Q: The target is a resolvase/invertase-type recombinase catalytic domain-containing protein from Eubacteriales.

Target sequence: MNKYNGTYMYEGLLFIKSMMSFNNVMKQAVEDQAYAFKVGIECNDVAVDDGVSTSVDREQMRNLIEKLETGKYAVLVVEDIYDITRNPEDLMAMMDRINNLVVTIFDLGTMSARYNNHAVEC

Starting nanobody, numbered sequentially: QVQLQESGGGLVQAGGSLRLSCTVSGRTSSTSVIGWFRQAAGKGREFVAAMQWSRGSTYHTDSVKGRFTISKDSAKNTMYLQMNSLKPEDTAVYYCAHVDVAEVDDSDDEPDNWGQGTQVTVSS

Predicted starting complex, target first:
């Protein structure tokens, strides 16, 4: 763990969508936290979605947005951007909503930030 | 080896609050996770909330929708579950449990150690 040497660790919320057992989800969370840490993101909170619902309006997603609206997190970390939703139009809309909260989405599957490119072109 | 003891359960009216305690003794590690589970009559155990014991990172299921808060008093080696706005469907035996995630392999689906449980009953 480094401290501030003129830089800040970003506060992240780690989102895990998984139907695995408790032990394996917790192991996955620890591994994902380590990956995020390597790129300057400290995930002190984890939101787990058991994968029962696929709706973008699911309770787990509404609760995730409420947490982001607190302003506590600068980054939402996902294992795969499509864990938010598989529907492309809904995904784009949700990404806009999250980015408008001044929250960057970091995708561990690509090890990159994901943005809504429409805002840049307008 | 880790030992866990729950307390604070009881009978409460709907809309009320309870705080459960889990006293943790024995050796934990940097990768220890301690969590709250509940089991309603005739149902399987379900995860409620957990925390990394040394780091303090928290994990929540959304089934309790912000009504429950997990916390720790490190001086007392005690984890708490603050339960607010209780509903009859929260009636269950509540357990705390420990797992060291560094020791988990593919066959280890549930925590190593469980407390004896504490009954929470929410009347309408």
């Amino acid at each position: 763990m480094n401290k501030y040497n003129g830089t800040y660790m970003y506060e992240g919320l780690l989102f895990i969508k998984s139907m695995m057992s408790f032990n394996n989800v917790m192991k996955q969370a620890v591994e994902d936290q380590a990956y995020a840490f390597k790129v300057g993101i400290e995930c002190n909170d984890v939101a787990v979605d058991d994968g029962v619902s696929t709706s973008v309006d699911r309770e787990q997603m509404r609760n995730l947005i409420e947490k982001l609206e607190t302003g506590k997190y600068a980054v939402l970390v996902v294992e795969d951007i499509y864990d938010i939703t598989r529907n492309p139009e809904d995904l784009m809309a949700m990404m806009d909503r999250i980015n408008n909260l001044v929250v960057t989405i970091f995708d561990l599957g690509t090890m990159s930030a994901r943005y809504n490119n429409h805002a840049v072109e307008c | 080896q880790v030992q866990l003891q729950e307390s604070g359960g009881g009978l409460v009216q709907a809309g009320g609050s309870l705080r459960l305690s889990c006293t943790v003794s024995g050796r934990t590690s940097s990768t220890s996770v301690i969590g709250w589970f509940r089991q309603a009559a005739g149902k399987g155990r379900e995860f409620v909330a957990a925390m990394q014991w040394s780091r303090g990172s928290t994990y929540h299921t959304d089934s309790v929708k912000g009504r429950f808060t997990i916390s720790k008093d490190s001086a007392k080696n005690t984890m708490y579950l603050q339960m607010n706005s209780l509903k009859p469907e929260d009636t269950a035996v509540y357990y705390c449990a420990h797992v060291d995630v560094a020791e988990v392999d593919d066959s280890d689906d549930e925590p190593d150690n469980w407390g004896q449980g504490t009954q929470v009953t929410v009347s309408s």

A: All structures and binding effects here are computed, not measured.

Q: The first round makes Q52->I in the nanobody's CDR2. What happens?

A: The mutant is predicted to bind more tightly. Glutamine hydrogen-bonds to the target's Q33, whereas isoleucine lies against M26, A29 and V30 on the same helix. Covering that nonpolar patch seems worth more than the hydrogen bond, even though the binder's Y59 loses touch with A29 and its D62 with N63. This design becomes the reference.

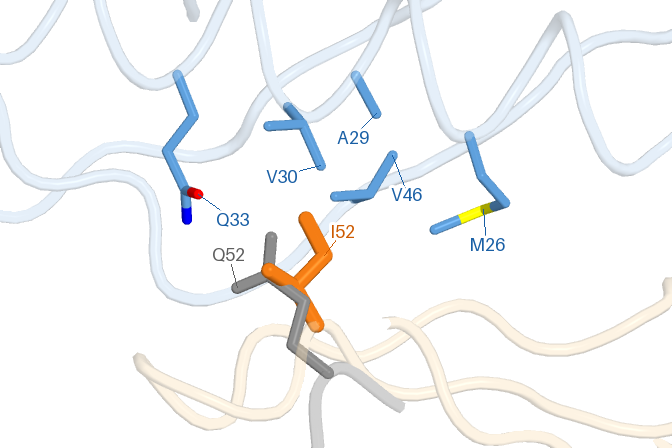
Q52->I, with the old side chain gray, the new one orange, and target residues M26, A29, V30, Q33 and V46 blue. Only one of the repeated predictions is pictured each time, with dashes for its possible hydrogen bonds; the text goes by what most predictions agree on, which may be fewer bonds.

Q: What does V99->N do in CDR3?

A: Predicted binding is much weaker, so valine stays. It rests against the target's N23, which asparagine only grazes. A polar amide may be a poor substitute for valine's compact, nonpolar shape, though the small contact change hardly explains so large a drop.

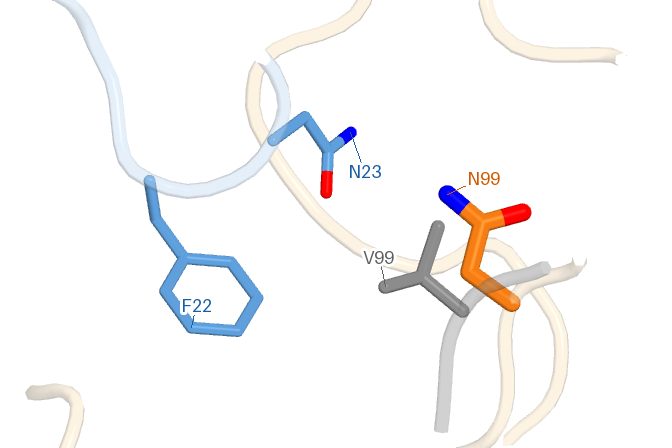
V99->N beside the target's F22 and N23.

Q: And V33->D, in CDR1?

A: This mutant is predicted to bind far more weakly and is dropped. Valine sits against the target's M26; with aspartate, the complex has no reliable modelled arrangement. Burying a charge beside methionine would plausibly be costly.

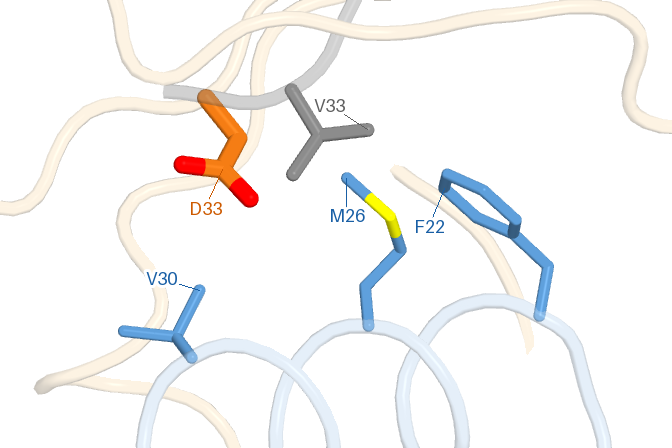
V33->D with the target's F22, M26 and V30.

Q: How does D106->N in CDR3 compare?

A: Predicted binding is essentially unchanged, and the reference stands. Either side chain only brushes the target's N24, so the charge at this peripheral position appears to matter little.

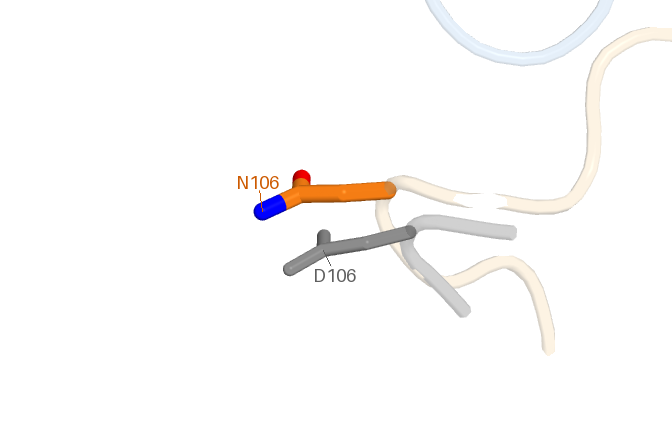
D106->N, with no target residue near enough to be drawn.

Q: What about Y59->Q in CDR2?

A: It makes little difference to predicted binding and is not kept. Tyrosine leans on the target's strand residues V46 and V48, while glutamine makes only glancing contact with Q33 and C43. Elsewhere, the binder's D109 gains a backbone-to-backbone hydrogen bond with N23, which might offset the lost packing.

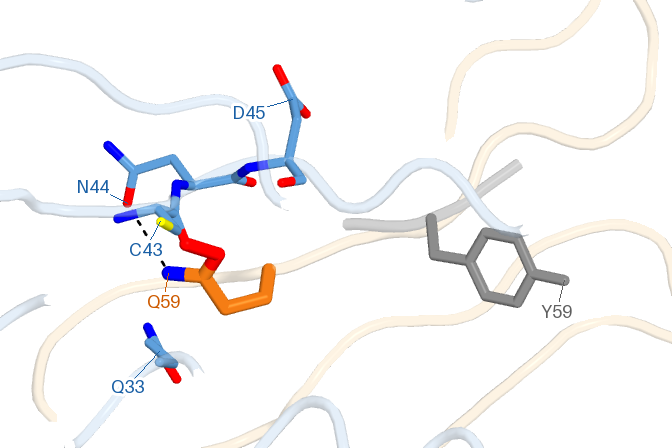
Y59->Q near the target's Q33, C43, N44 and D45, with the old binder overlaid on the new pose.

Q: Nearby in CDR2, what comes of S57->R?

A: Predicted binding is weaker, and serine remains. Its hydroxyl allows hydrogen bonds to the target's Q33 and the backbone of C43. Arginine gives these up, keeps the contact with N44 and forms a salt bridge with E42, while the binder's K65 meets E59. The new charge pair apparently cannot replace a small residue's close polar fit.

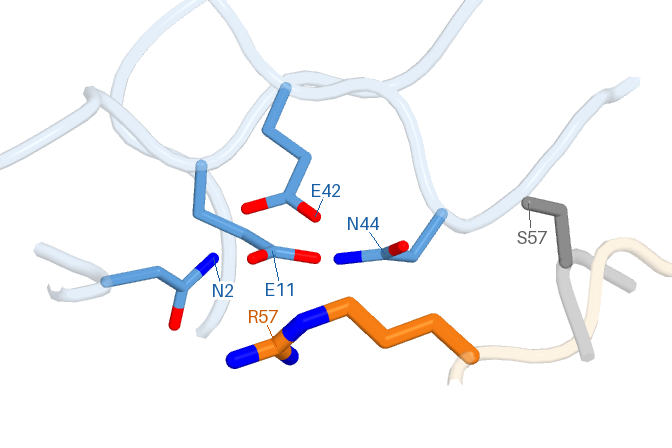
S57->R with the target's N2, E11, E42 and N44, the old binder superimposed on the new pose.

Q: Back at position 52, how does I52->T fare?

A: The threonine version is predicted to bind more weakly, so isoleucine is retained. Isoleucine covers the target's M26, A29 and V30, but threonine scarcely reaches V30 and Q33. Together with the glutamine result, this suggests the site favors a nonpolar side chain long enough to meet the helix.

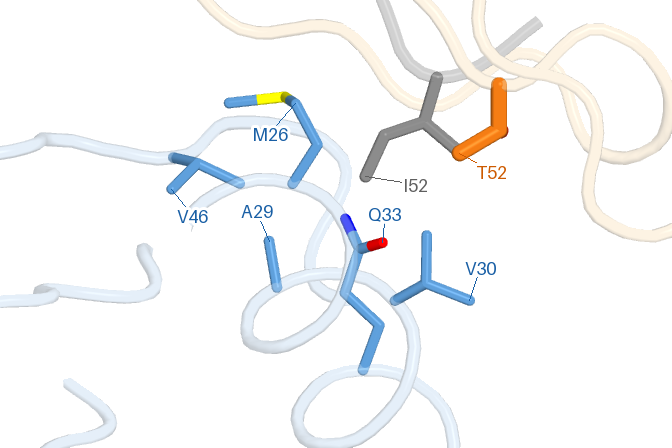
I52->T facing the target's M26, A29, V30, Q33 and V46.

Q: What is the effect of D109->E in CDR3?

A: Predicted binding stays about level, leaving the reference as it is. Both acids contact the target's loop residue S21, and glutamate adds a main-chain hydrogen bond with N23. The extra length seems tolerated, with no clear benefit.

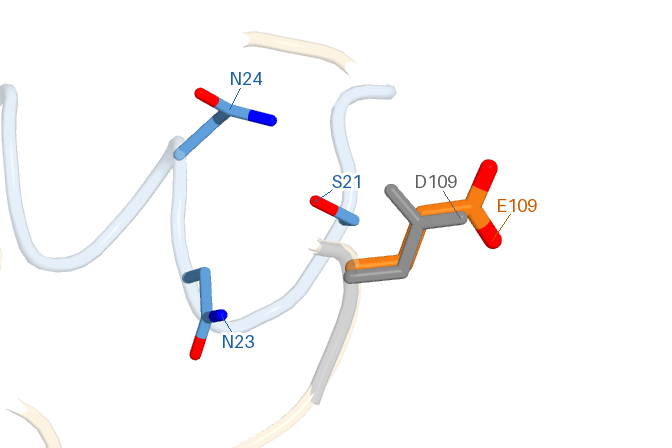
D109->E alongside the target's S21, N23 and N24.

Q: And T31->S in CDR1?

A: There is no appreciable change in predicted binding, and threonine stays. It touches the target's V30, whereas serine, a methyl group smaller, has no lasting contact. That touch probably contributes little.

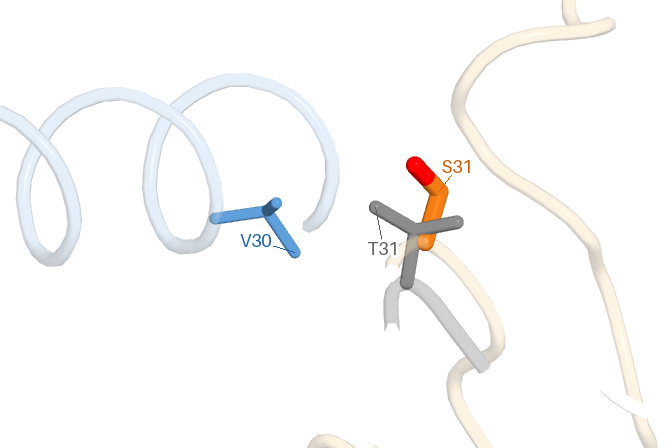
T31->S next to the target's V30.

Q: What happens with D109->L?

A: Predicted binding becomes much weaker, so the mutation is discarded. Aspartate lies against the target's S21, but the leucine mutant cannot be placed on the target with confidence. Since glutamate is tolerated, this position may need an acidic or at least polar group, either to suit its surroundings or to hold CDR3 in shape.

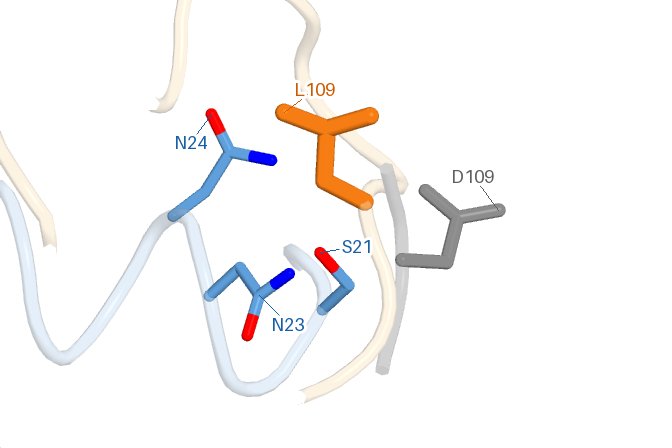
D109->L by the target's S21, N23 and N24.

Q: How does T58->K in CDR2 turn out?

A: Predicted binding is stronger, and this becomes the reference, carrying Q52->I/T58->K. Both residues pair their backbone with the target's N44 and V46, as neighboring strands do. Threonine's hydrogen bond to D45 is lost, so the contacts do not explain the gain. Lysine's positive charge may suit the nearby acidic D45, although no salt bridge appears.

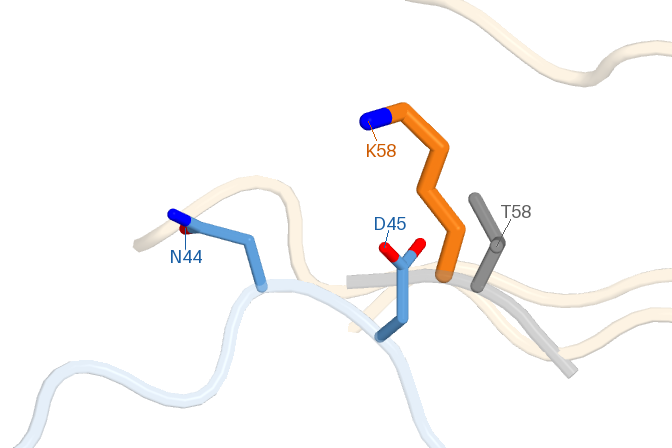
T58->K with the target's N44 and D45.

Q: What does V33->A do?

A: With alanine, the binder is predicted to bind more weakly, so valine is kept. Both touch the target's M26, but the binder's I52 loses A29 and its R55 loses Q33 and F37. Valine's bulk may help seat CDR2 against the helix. Considering aspartate too, the position seems to need both nonpolar character and enough volume.

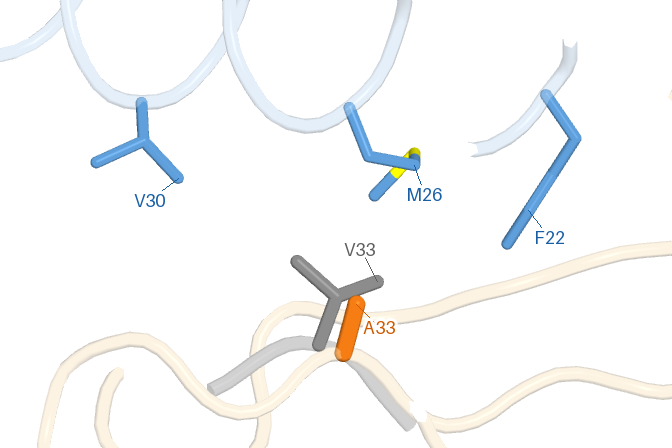
V33->A near the target's F22, M26 and V30.

Q: What follows from R55->Y in CDR2?

A: The design is predicted to bind more tightly, and Y55 joins I52 and K58 in the reference. Arginine and tyrosine both lie against the target's Q33 and F37, but an aromatic ring may be the better partner for phenylalanine. The binder's K58 also gains a hydrogen bond to the backbone of N44, while its S57 loses contact with N44 and its D62 loses a hydrogen bond to N63. The ring's direct share of the gain is therefore uncertain.

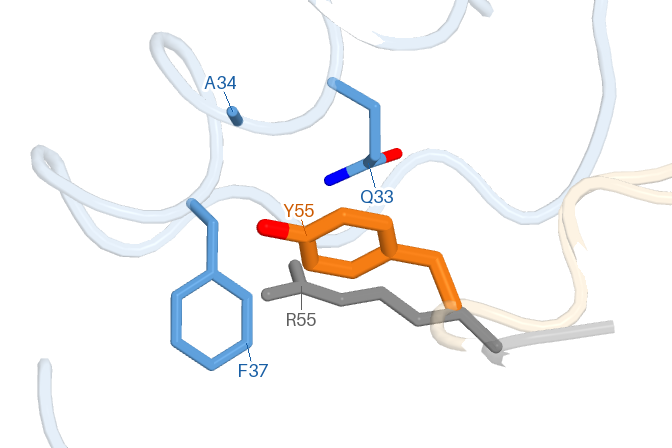
R55->Y against the target's Q33, A34 and F37.

Q: And K58->Y?

A: Predicted binding is far weaker, so lysine stays. Tyrosine keeps the backbone pairing with the target's N44 but loses that with V46, along with lysine's additional bond to N44. Along the target helix, the binder's T31 loses V30, I52 loses A29 and Y55 loses F37. Threonine and lysine both preserve the pairing, so the bulky ring may be shifting the whole binder.

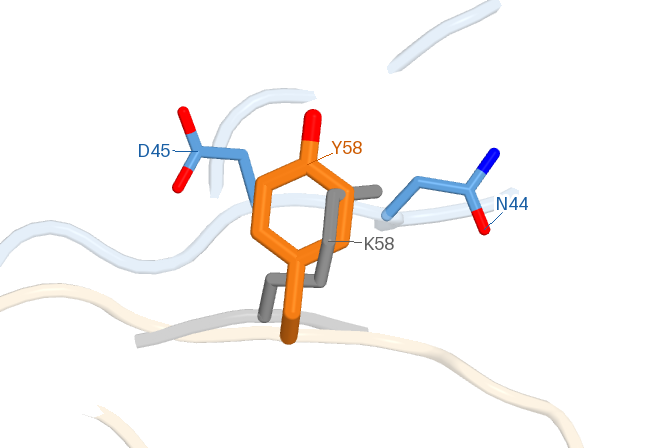
K58->Y beside the target's N44 and D45.

Q: How does S57->Y do?

A: It is predicted to bind much more weakly and is not adopted. Tyrosine rests on the target's E42, giving up serine's hydrogen bonds to Q33 and the C43 backbone. The binder's T31, I52 and Y55 also lose V30, A29 and Q33, respectively. As with arginine, a large side chain seems unable to fit where serine bridges helix and strand.

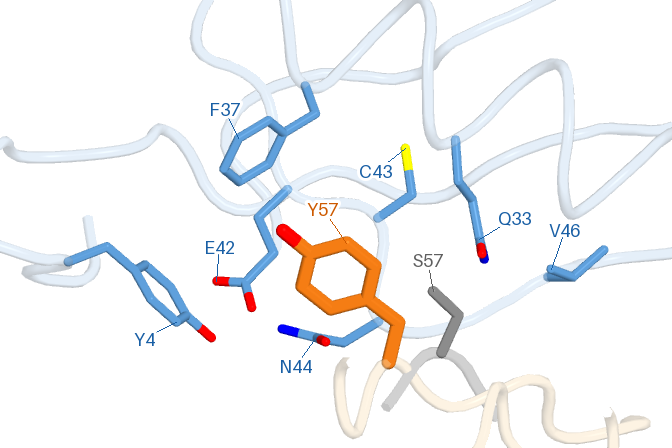
S57->Y among the target's Y4, Q33, F37, E42, C43, N44 and V46.

Q: Which design is best overall?

A: The one carrying Q52->I/R55->Y/T58->K. It is predicted to bind much more tightly than the starting nanobody, with a confidently modelled interface.

Its sequence: QVQLQESGGGLVQAGGSLRLSCTVSGRTSSTSVIGWFRQAAGKGREFVAAMIWSYGSKYHTDSVKGRFTISKDSAKNTMYLQMNSLKPEDTAVYYCAHVDVAEVDDSDDEPDNWGQGTQVTVSS

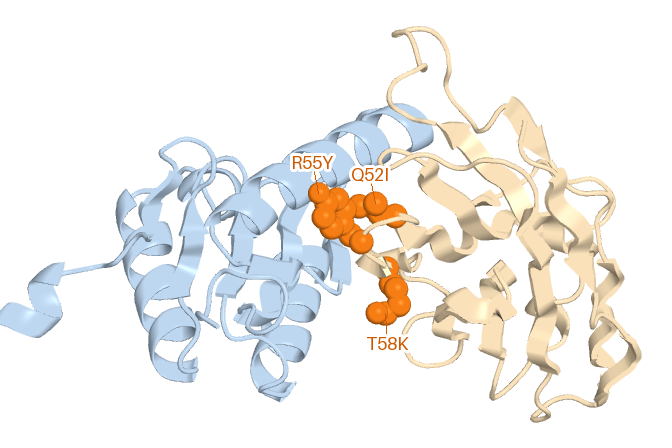
The whole final complex, with the target pale blue, the binder pale orange and the side chains changed from the start as orange spheres.

Q: What does this target want from a binder?

A: The predictions favor nonpolar cover along its helix: valine at binder position 33 against F22 and M26, isoleucine at 52 against A29 and V30, and tyrosine at 55 against Q33 and F37. The binder's F37, F47, A50 and P111 surround the target's F22, and V101 meets M26, K27 and V30, though these positions are untested.

At the target's strand edge, the predictions favor a small serine at binder position 57, bonding to Q33 and C43, and lysine at 58, with its backbone paired to N44 and V46. Near the target's S21 and N23, where CDR3 forms backbone hydrogen bonds, they favor valine at 99 and an acidic residue at 109. Binder positions 31, 59 and 106 tolerate the substitutions tried.

The changes to avoid, on these predictions, are aspartate or alanine at 33, polar residues at 52, large side chains at 57, tyrosine at 58, asparagine at 99 and leucine at 109.